# Designing a minibinder for a Pseudomonas FecR family protein

Target, a FecR family protein from Pseudomonas: GRRRVELLRGAAALRVKRDALPFVVEAGEGRARVLGTEFEVRRGAGATRVTVLQGRVAVSAGTGAGAAEEVLGAGQQVGFADGKLGRPVAIDAAAALAWRQGWLSFYRRPLAEVLDELARYYPGRILLLDDALGRQPVSGSFRSDDPEAALKSLQAVLGYRQQILFGRLVVIR

Starting binder: MTTIILDPDKEDLIISIEILDDGILKISNEDGIVLKFIDYSKPETYIIKDPNDPDKQYKIEIKQ

In silico complex, binder last:
Amino acid sequence: GRRRVELLRGAAALRVKRDALPFVVEAGEGRARVLGTEFEVRRGAGATRVTVLQGRVAVSAGTGAGAAEEVLGAGQQVGFADGKLGRPVAIDAAAALAWRQGWLSFYRRPLAEVLDELARYYPGRILLLDDALGRQPVSGSFRSDDPEAALKSLQAVLGYRQQILFGRLVVIR
Amino acid sequence: MTTIILDPDKEDLIISIEILDDGILKISNEDGIVLKFIDYSKPETYIIKDPNDPDKQYKIEIKQ
């Protein structure tokens, strides 16, 4: 069925995978309709702001069938308050994207697959010597620029043995 | 229709969500640390505290 997000206060950064069904975010009197986008909705004092990082977002404000709508692309931002939608403006896309860089995310992925992905960022080598352990599901997010912290976190959660040989060879059993 | 209600504890608090294809919602803080995976196919209320900052709390309510 349809999916709807309602933001009651604060801000939400949203990443919506491309999908056949539209996704709607409501914040105050405003709506953001999306299909496969990355964007931020922020509620402030008397105003709400939508910033698009990737994809296209249709933003509308006000009530009833005649509500104004603007379609935003990447690097655009619009505000709305008192049922009125402002003009879209261009923003610095590099600054808008900085908060999302450098993360690896997994949901119920085999440990072997997670370790293969981490190995892309690890300066040494990672060897997994236990096939049953490699099939254990892993969920979490890790910084790609700190793979050692990710390995420590995985060991702490799963309880497996981990050795570092010659300073850079991680052996997991 | 499934409604996901996001209620961060403070006006300046940022909640990051990723909506996945299998009815799963990934919840992260503003630093990108994953806090919880939620099955939004079922009604439930979650109160999630940031392990690195006890003053940050996120209420998420799934309604159908």
């Amino acid at each position: 069925g349809r999916r709807r997000v309602e933001l009651l206060r604060g801000a939400a950064a949203l990443r919506v995978k491309r999908d056949a069904l539209p996704f709607v975010v409501e914040a105050g009197e405003g709506r953001a309709r999306v299909l496969g986008t990355e964007f931020e909705v922020r509620r402030g004092a008397g105003a709400t702001r939508v910033t698009v990082l990737q994809g296209r977002v249709a933003v509308s404000a006000g009530t009833g069938a005649g509500a104004a709508e603007e379609v935003l692309g990447a690097g655009q931002q619009v505000g709305f308050a008192d049922g009125k939608l402002g003009r879209p403006v261009a923003i610095d896309a590099a600054a808008a994207l900085a908060w999302r860089q450098g993360w690896l995310s997994f949901y119920r992925r085999p440990l072997a697959e997670v370790l293969d992905e981490l190995a892309r960022y690890y300066p040494g080598r990672i060897l997994l010597l236990d096939d049953a352990l490699g099939r254990q599901p892993v969920s979490g997010s890790f910084r790609s620029d700190d793979p050692e912290a990710a390995l420590k976190s995985l060991q702490a959660v799963l309880g497996y043995r981990q050795q570092i040989l010659f300073g850079r060879l991680v052996v997991i059993r | 229709m499934t409604t996901i209600i996001l209620d961060p504890d403070k006006e300046d608090l940022i909640i990051s969500i990723e909506i996945l294809d299998d009815g799963i919602l990934k919840i992260s803080n503003e630093d990108g640390i994953v806090l919880k995976f939620i099955d939004y196919s079922k009604p439930e209320t979650y109160i999630i505290k940031d392990p690195n900052d006890p003053d940050k709390q996120y209420k998420i309510e799934i309604k159908q």

All structures and outcomes here are computed predictions, plausible but untested by experiment.

## Trial 1: K10G, L20K, I24L

Problem: How do the binder mutations K10G, L20K and I24L compare with the starting design, our first reference?

Solution: The variant underperforms in silico. In the reference, K10 grazes target R9 and G10, I24 rests on target Y107, and L20 has no steady partner. The variant cannot be placed reliably, so contacts leave the loss unexplained.

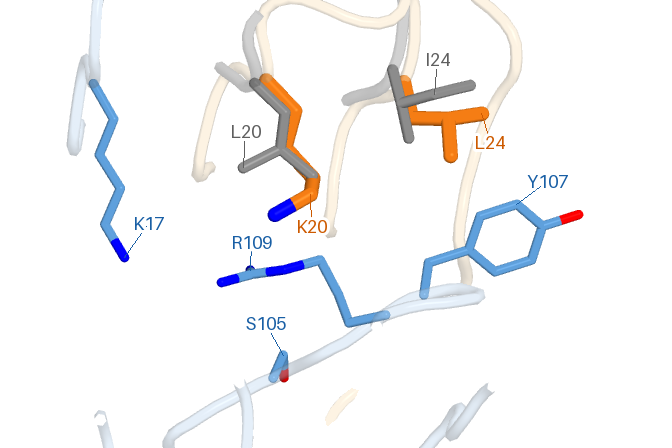
L20K and I24L (old side chains gray, new orange) with target K17, S105, Y107 and R109 (blue). The close-ups each come from a single predicted structure, whose polar contacts are dashed; the text counts only contacts that most of the models share.

## Trial 2: D7E, S16D

Problem: What follows when D7E lengthens one acid and S16D adds another?

Solution: Binding is predicted to strengthen, and this becomes the reference. E7 keeps the salt bridge to target R9 and now also packs against it. D16 replaces serine's hydrogen bond to target R100 with a salt bridge and touches target W99. Acids plausibly suit these arginines, though neither mutation is tested alone.

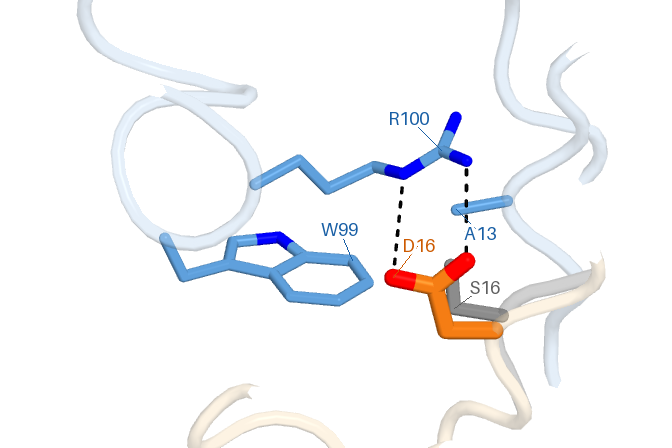
S16D with target A13, W99 and R100.

## Trial 3: K10N, I14L, I17V

Problem: Do K10N, I14L and I17V change the fit?

Solution: Together they outperform the reference in silico and are carried forward. Binder L14 keeps target A11 and trades W99 for A13 and E40. V17 retains backbone hydrogen bonds to target A13 and R15 and packs against target L14, while N10 stays peripheral. The strands may fit more snugly.

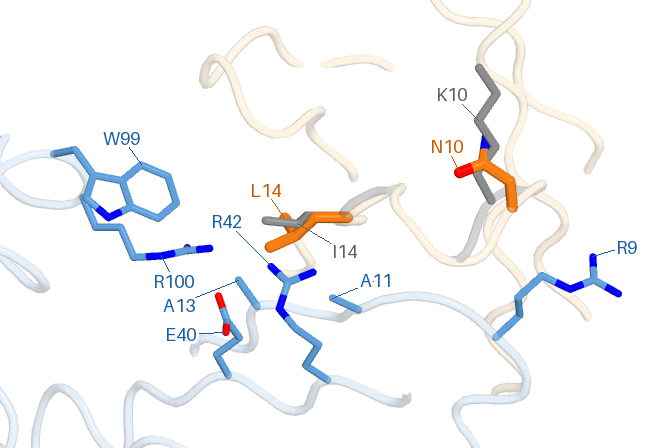
I14L and K10N with target R9, A11, A13, E40 and W99.

## Trial 4: I4R, L6H

Problem: What do I4R and L6H do in the binder's first strand?

Solution: They greatly weaken predicted binding, leaving no dependable pose. In the reference, I4 and L6 pair with the target backbone along R4, E6 and L8, and both cover target V5. Polar replacements probably suit that valine poorly.

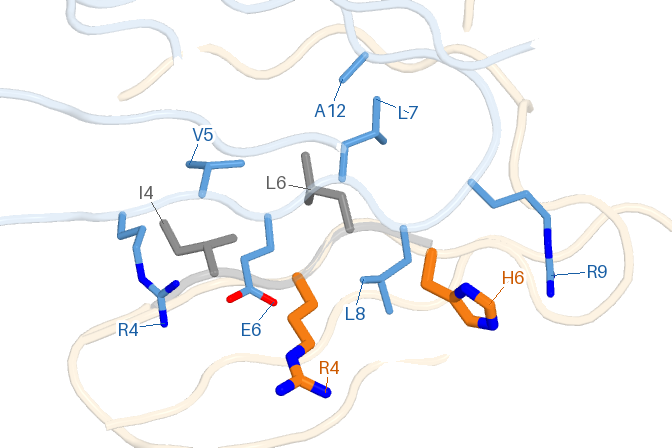
L6H and I4R overlaid beside target R4, V5, E6 and L7.

## Trial 5: I4N, E11D

Problem: How does the binder respond to I4N with E11D?

Solution: It underperforms badly in silico and cannot be positioned with confidence. The mutations remove a hydrophobic partner of target V5 and shorten a loop residue lying against target R9. Either could be responsible.

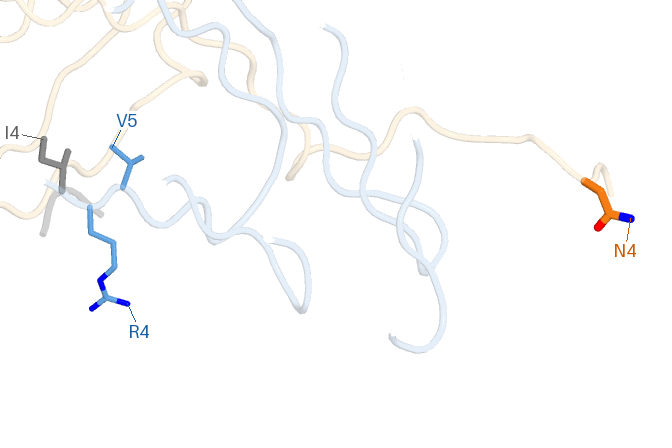
I4N overlaid beside target R4 and V5.

## Trial 6: L13V, I15L

Problem: L13V and I15L reshape hydrophobic side chains in the second strand; does that matter?

Solution: Yes, binding is predicted to weaken. Backbone bonds to target A11 and A13 survive, but L15 loses isoleucine's packing against target A12. Side-chain shape may therefore count even when the backbones stay paired.

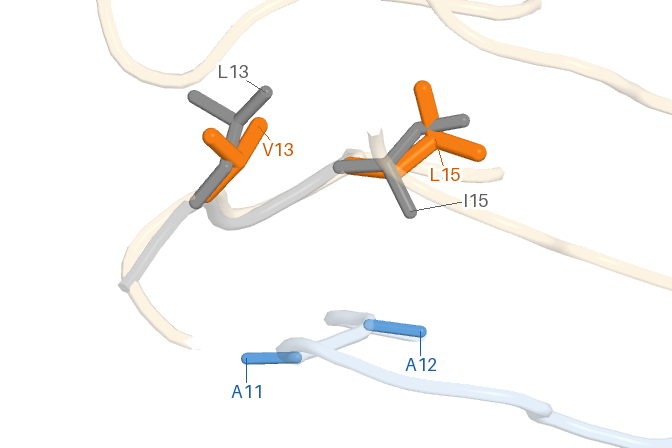
I15L and L13V with target A11 and A12.

## Trial 7: E7Y, I15M, I24V

Problem: What comes of combining E7Y, I15M and I24V?

Solution: Predicted binding weakens sharply. Y7 still touches target L8 but, being neutral, forms no salt bridge with target R9. M15 loses target A12, as leucine does, and V24 loses target Y107. Each loss may contribute.

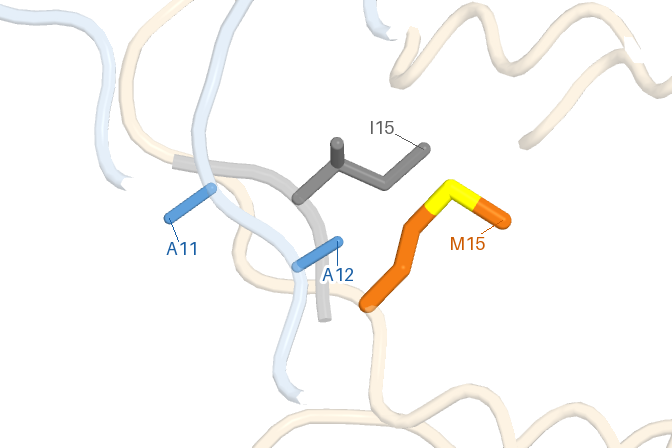
I15M with target A11 and A12.

## Trial 8: L6E, D9S, L20A

Problem: Where do L6E, D9S and L20A leave the design?

Solution: It greatly underperforms in silico and sits differently on the target. Binder positions 6 and 9 lose their contacts, while A20 now meets target A11 and W99. A charge beside hydrophobic target V5 may upset the original pairing.

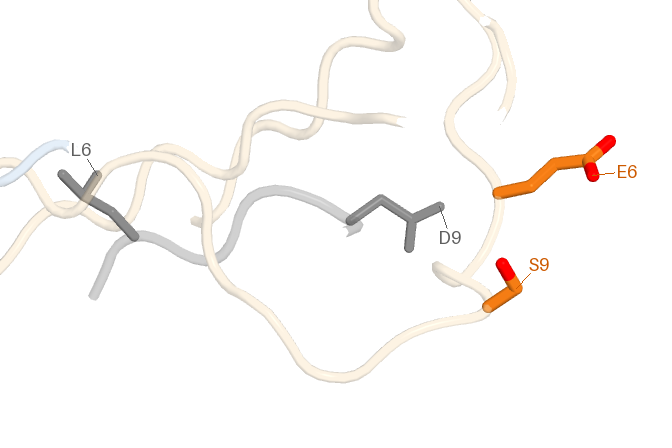
L6E and D9S, with the binders superposed.

## Trial 9: L14V, D16E, I19S

Problem: How does the second strand take L14V, D16E and I19S?

Solution: Binding is predicted to weaken severely, and no reliable pose emerges. The reference sets L14 against target A11, A13 and E40, D16 against target R100, and I19 against target F23. Smaller side chains at 14 and 19 may leave those surfaces uncovered.

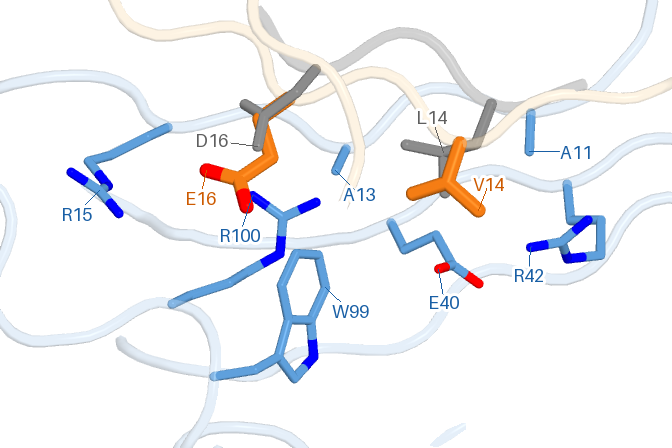
L14V and D16E overlaid beside target A11, A13, E40 and R100.

## Trial 10: D9Q, L13P

Problem: What is the effect of D9Q and L13P?

Solution: The pair underperforms by a wide margin in silico. Backbone bonds from D9 to target R9 and from L13 to target A11 disappear, as does E7's salt bridge. Proline lacks an amide hydrogen and likely disrupts strand pairing.

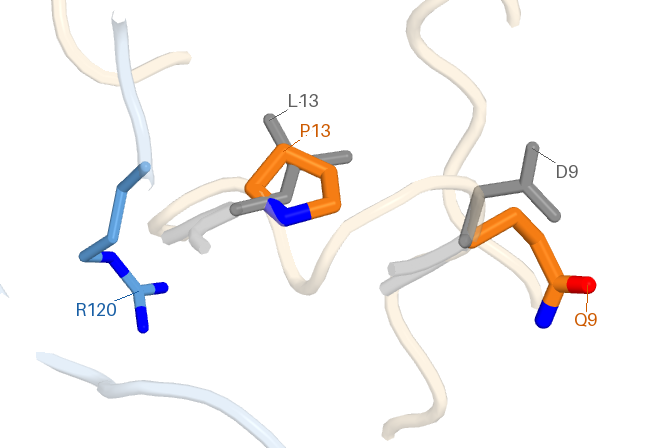
L13P and D9Q superposed, with target R120.

## Trial 11: V17S, F37K

Problem: What happens when V17S and F37K make hydrophobic positions polar?

Solution: Modelled binding becomes much weaker. S17 keeps the backbone pairing and adds a hydrogen bond to target A13, but stops packing against target L14. K37 gives up target Y107. New polar contacts with target K17 apparently cannot compensate.

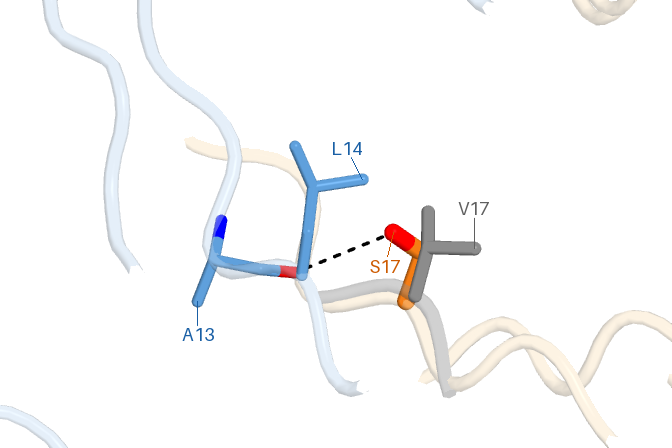
V17S superposed, with target A13 and L14.

## Trial 12: N10I, L13G, I15L

Problem: How do N10I, L13G and I15L fare together?

Solution: They underperform heavily in silico. Position 10 remains marginal and backbone bonds to target A11 and A13 persist, but L15 again misses target A12. Glycine may also loosen the strand, which the contacts cannot confirm.

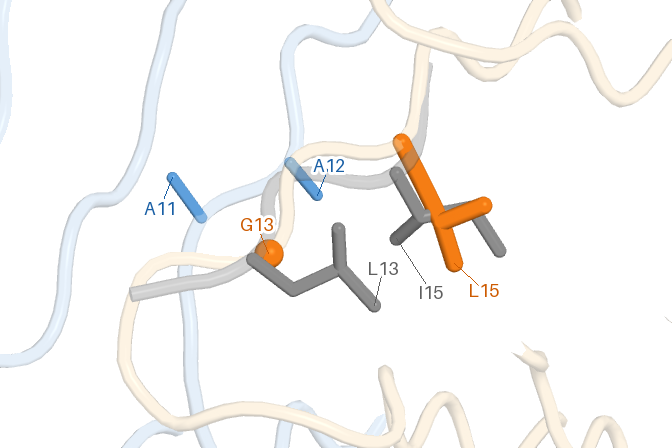
I15L and L13G with target A11 and A12.

## Trial 13: E11I, L20M

Problem: Do E11I and L20M make a difference?

Solution: They are predicted to weaken binding greatly. I11 only brushes target R9, where E11 packs, and E7's salt bridge to that arginine goes too. M20 loses a faint touch on target Y107. An acidic neighbourhood around target R9 may matter.

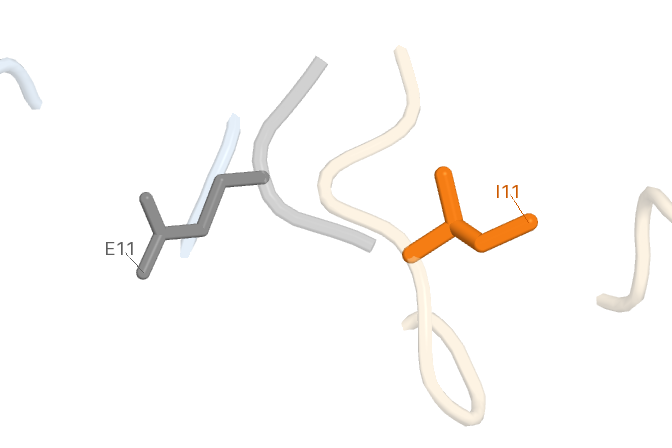
E11I, with the binders superposed.

## Trial 14: L6F, E7A

Problem: What if L6F enlarges one side chain while E7A trims the next?

Solution: In silico, the variant underperforms markedly. F6 preserves leucine's backbone bonds and contact with target V5, whereas A7 keeps target L8 but loses R9. The missing salt bridge is the visible suspect, although phenylalanine's bulk could contribute.

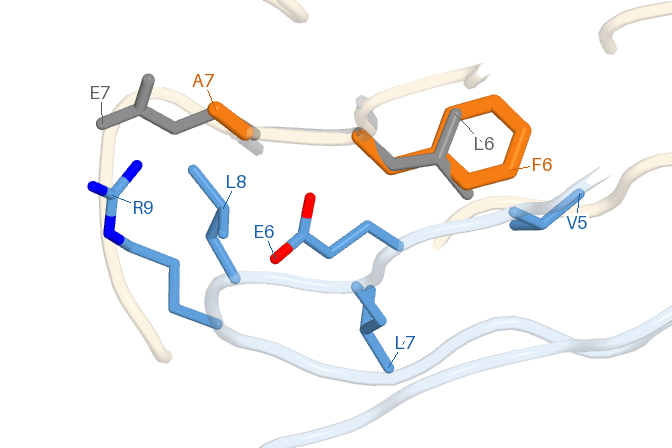
L6F and E7A superposed, with target V5, L8 and R9.

## Trial 15: M1D, P8S, D16W

Problem: How do M1D, P8S and D16W compare with the reference?

Solution: Predicted binding weakens. D1 gains a salt bridge to target R2 but leaves R4, and S8 exchanges packing on target L7 and R9 for hydrogen bonds. W16 spreads over target A13, R15, W99 and R100 without aspartate's salt bridge. The new contacts seem not to repay those surrendered.

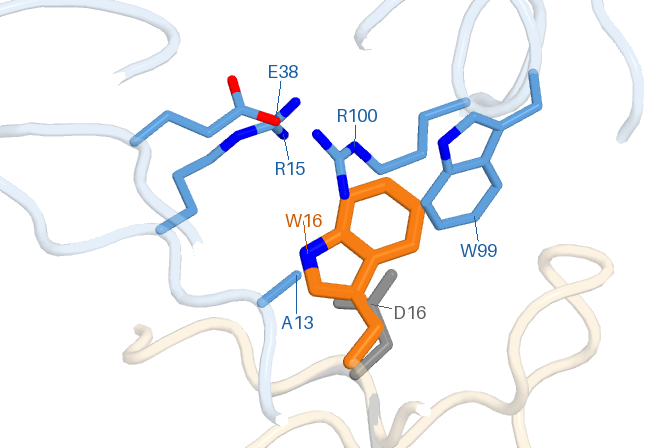
D16W with target A13, R15, W99 and R100.

## Trial 16: T2W, I19F

Problem: What do the aromatic rings of T2W and I19F bring?

Solution: This design outperforms the reference in silico and replaces it. Both positions keep their backbone bonds. W2 adds packing on target R3, R4, V5 and F23, while F19 retains target F23 and reaches V16. Together the rings probably cover this largely hydrophobic patch more fully, although binder I4 leaves target V5.

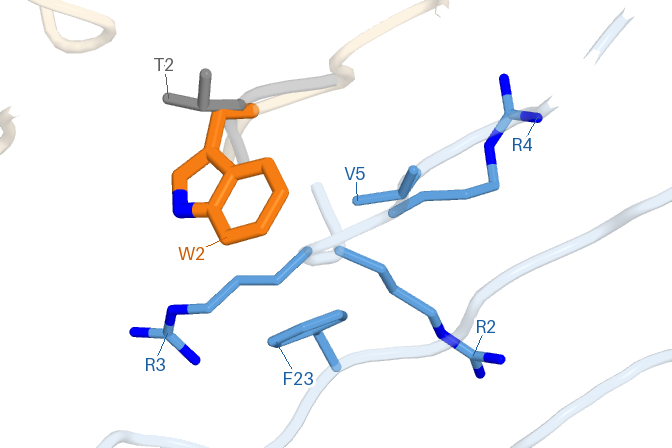
T2W with target R3, R4, V5 and F23.

## Trial 17: I4F, E7I, G32V

Problem: How does the design fare with I4F, E7I and G32V?

Solution: Binding is predicted to weaken drastically, with no trustworthy pose. Isoleucine cannot reproduce E7's salt bridge to target R9. Added bulk might also crowd position 4, paired with target R4 and E6, or position 32, near target W103.

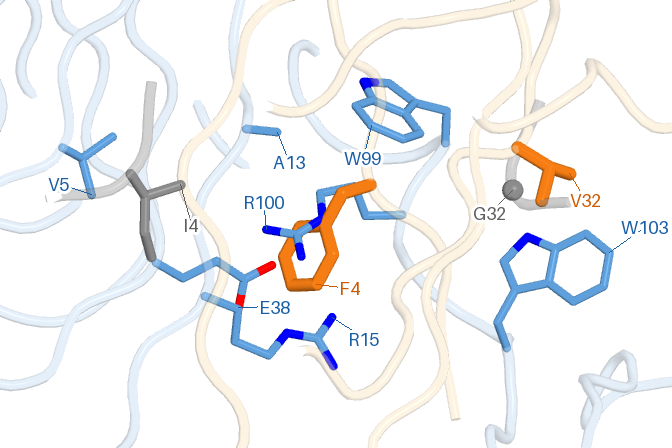
I4F and G32V overlaid beside target V5, W99 and W103.

## Trial 18: D16Y, I24T

Problem: What results from D16Y with I24T?

Solution: The variant roughly matches the reference in silico and is not adopted. Y16 trades the salt bridge to target R100 for packing on target A13 and R15, and position 24 has no steady contact either way. That salt bridge thus appears replaceable.

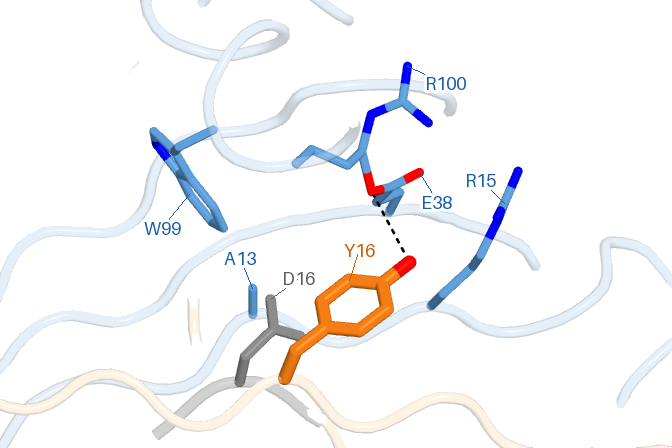
D16Y with target A13, R15 and R100.

## What the target wants

The best design comes from trial 16 and far outperforms the start in silico, carrying T2W, D7E, K10N, I14L, S16D, I17V and I19F.

Final binder: MWTIILEPDNEDLLIDVEFLDDGILKISNEDGIVLKFIDYSKPETYIIKDPNDPDKQYKIEIKQ

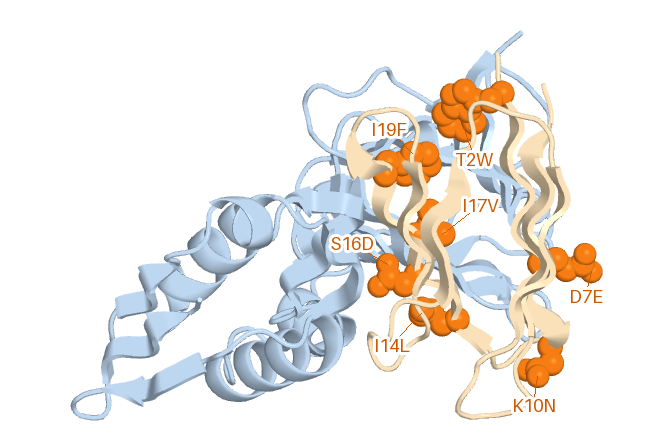
The final complex, with the target pale blue, the binder pale orange and mutated side chains as orange spheres.

The predictions favor two binder strands paired with the target's backbone: positions 2, 4 and 6 along target R2 to L8, and positions 13, 15, 17 and 19 along target A11 to R15. Their preferred side chains are hydrophobic: aromatics at 2 and 19 near target F23, isoleucine at 15 against target A12, and aliphatics at 4, 6, 13 and 17, as well as neighbouring 14.

They also favor glutamates at 7 and 11 beside target R9. Position 16 looks more flexible, taking aspartate against target R100 or tyrosine against target A13 and R15.

Designs fare worse in silico when they put polar residues at the hydrophobic strand positions, place proline or glycine at 13, or remove the acid at 7. Because every trial combines mutations, these preferences for individual positions remain inferences.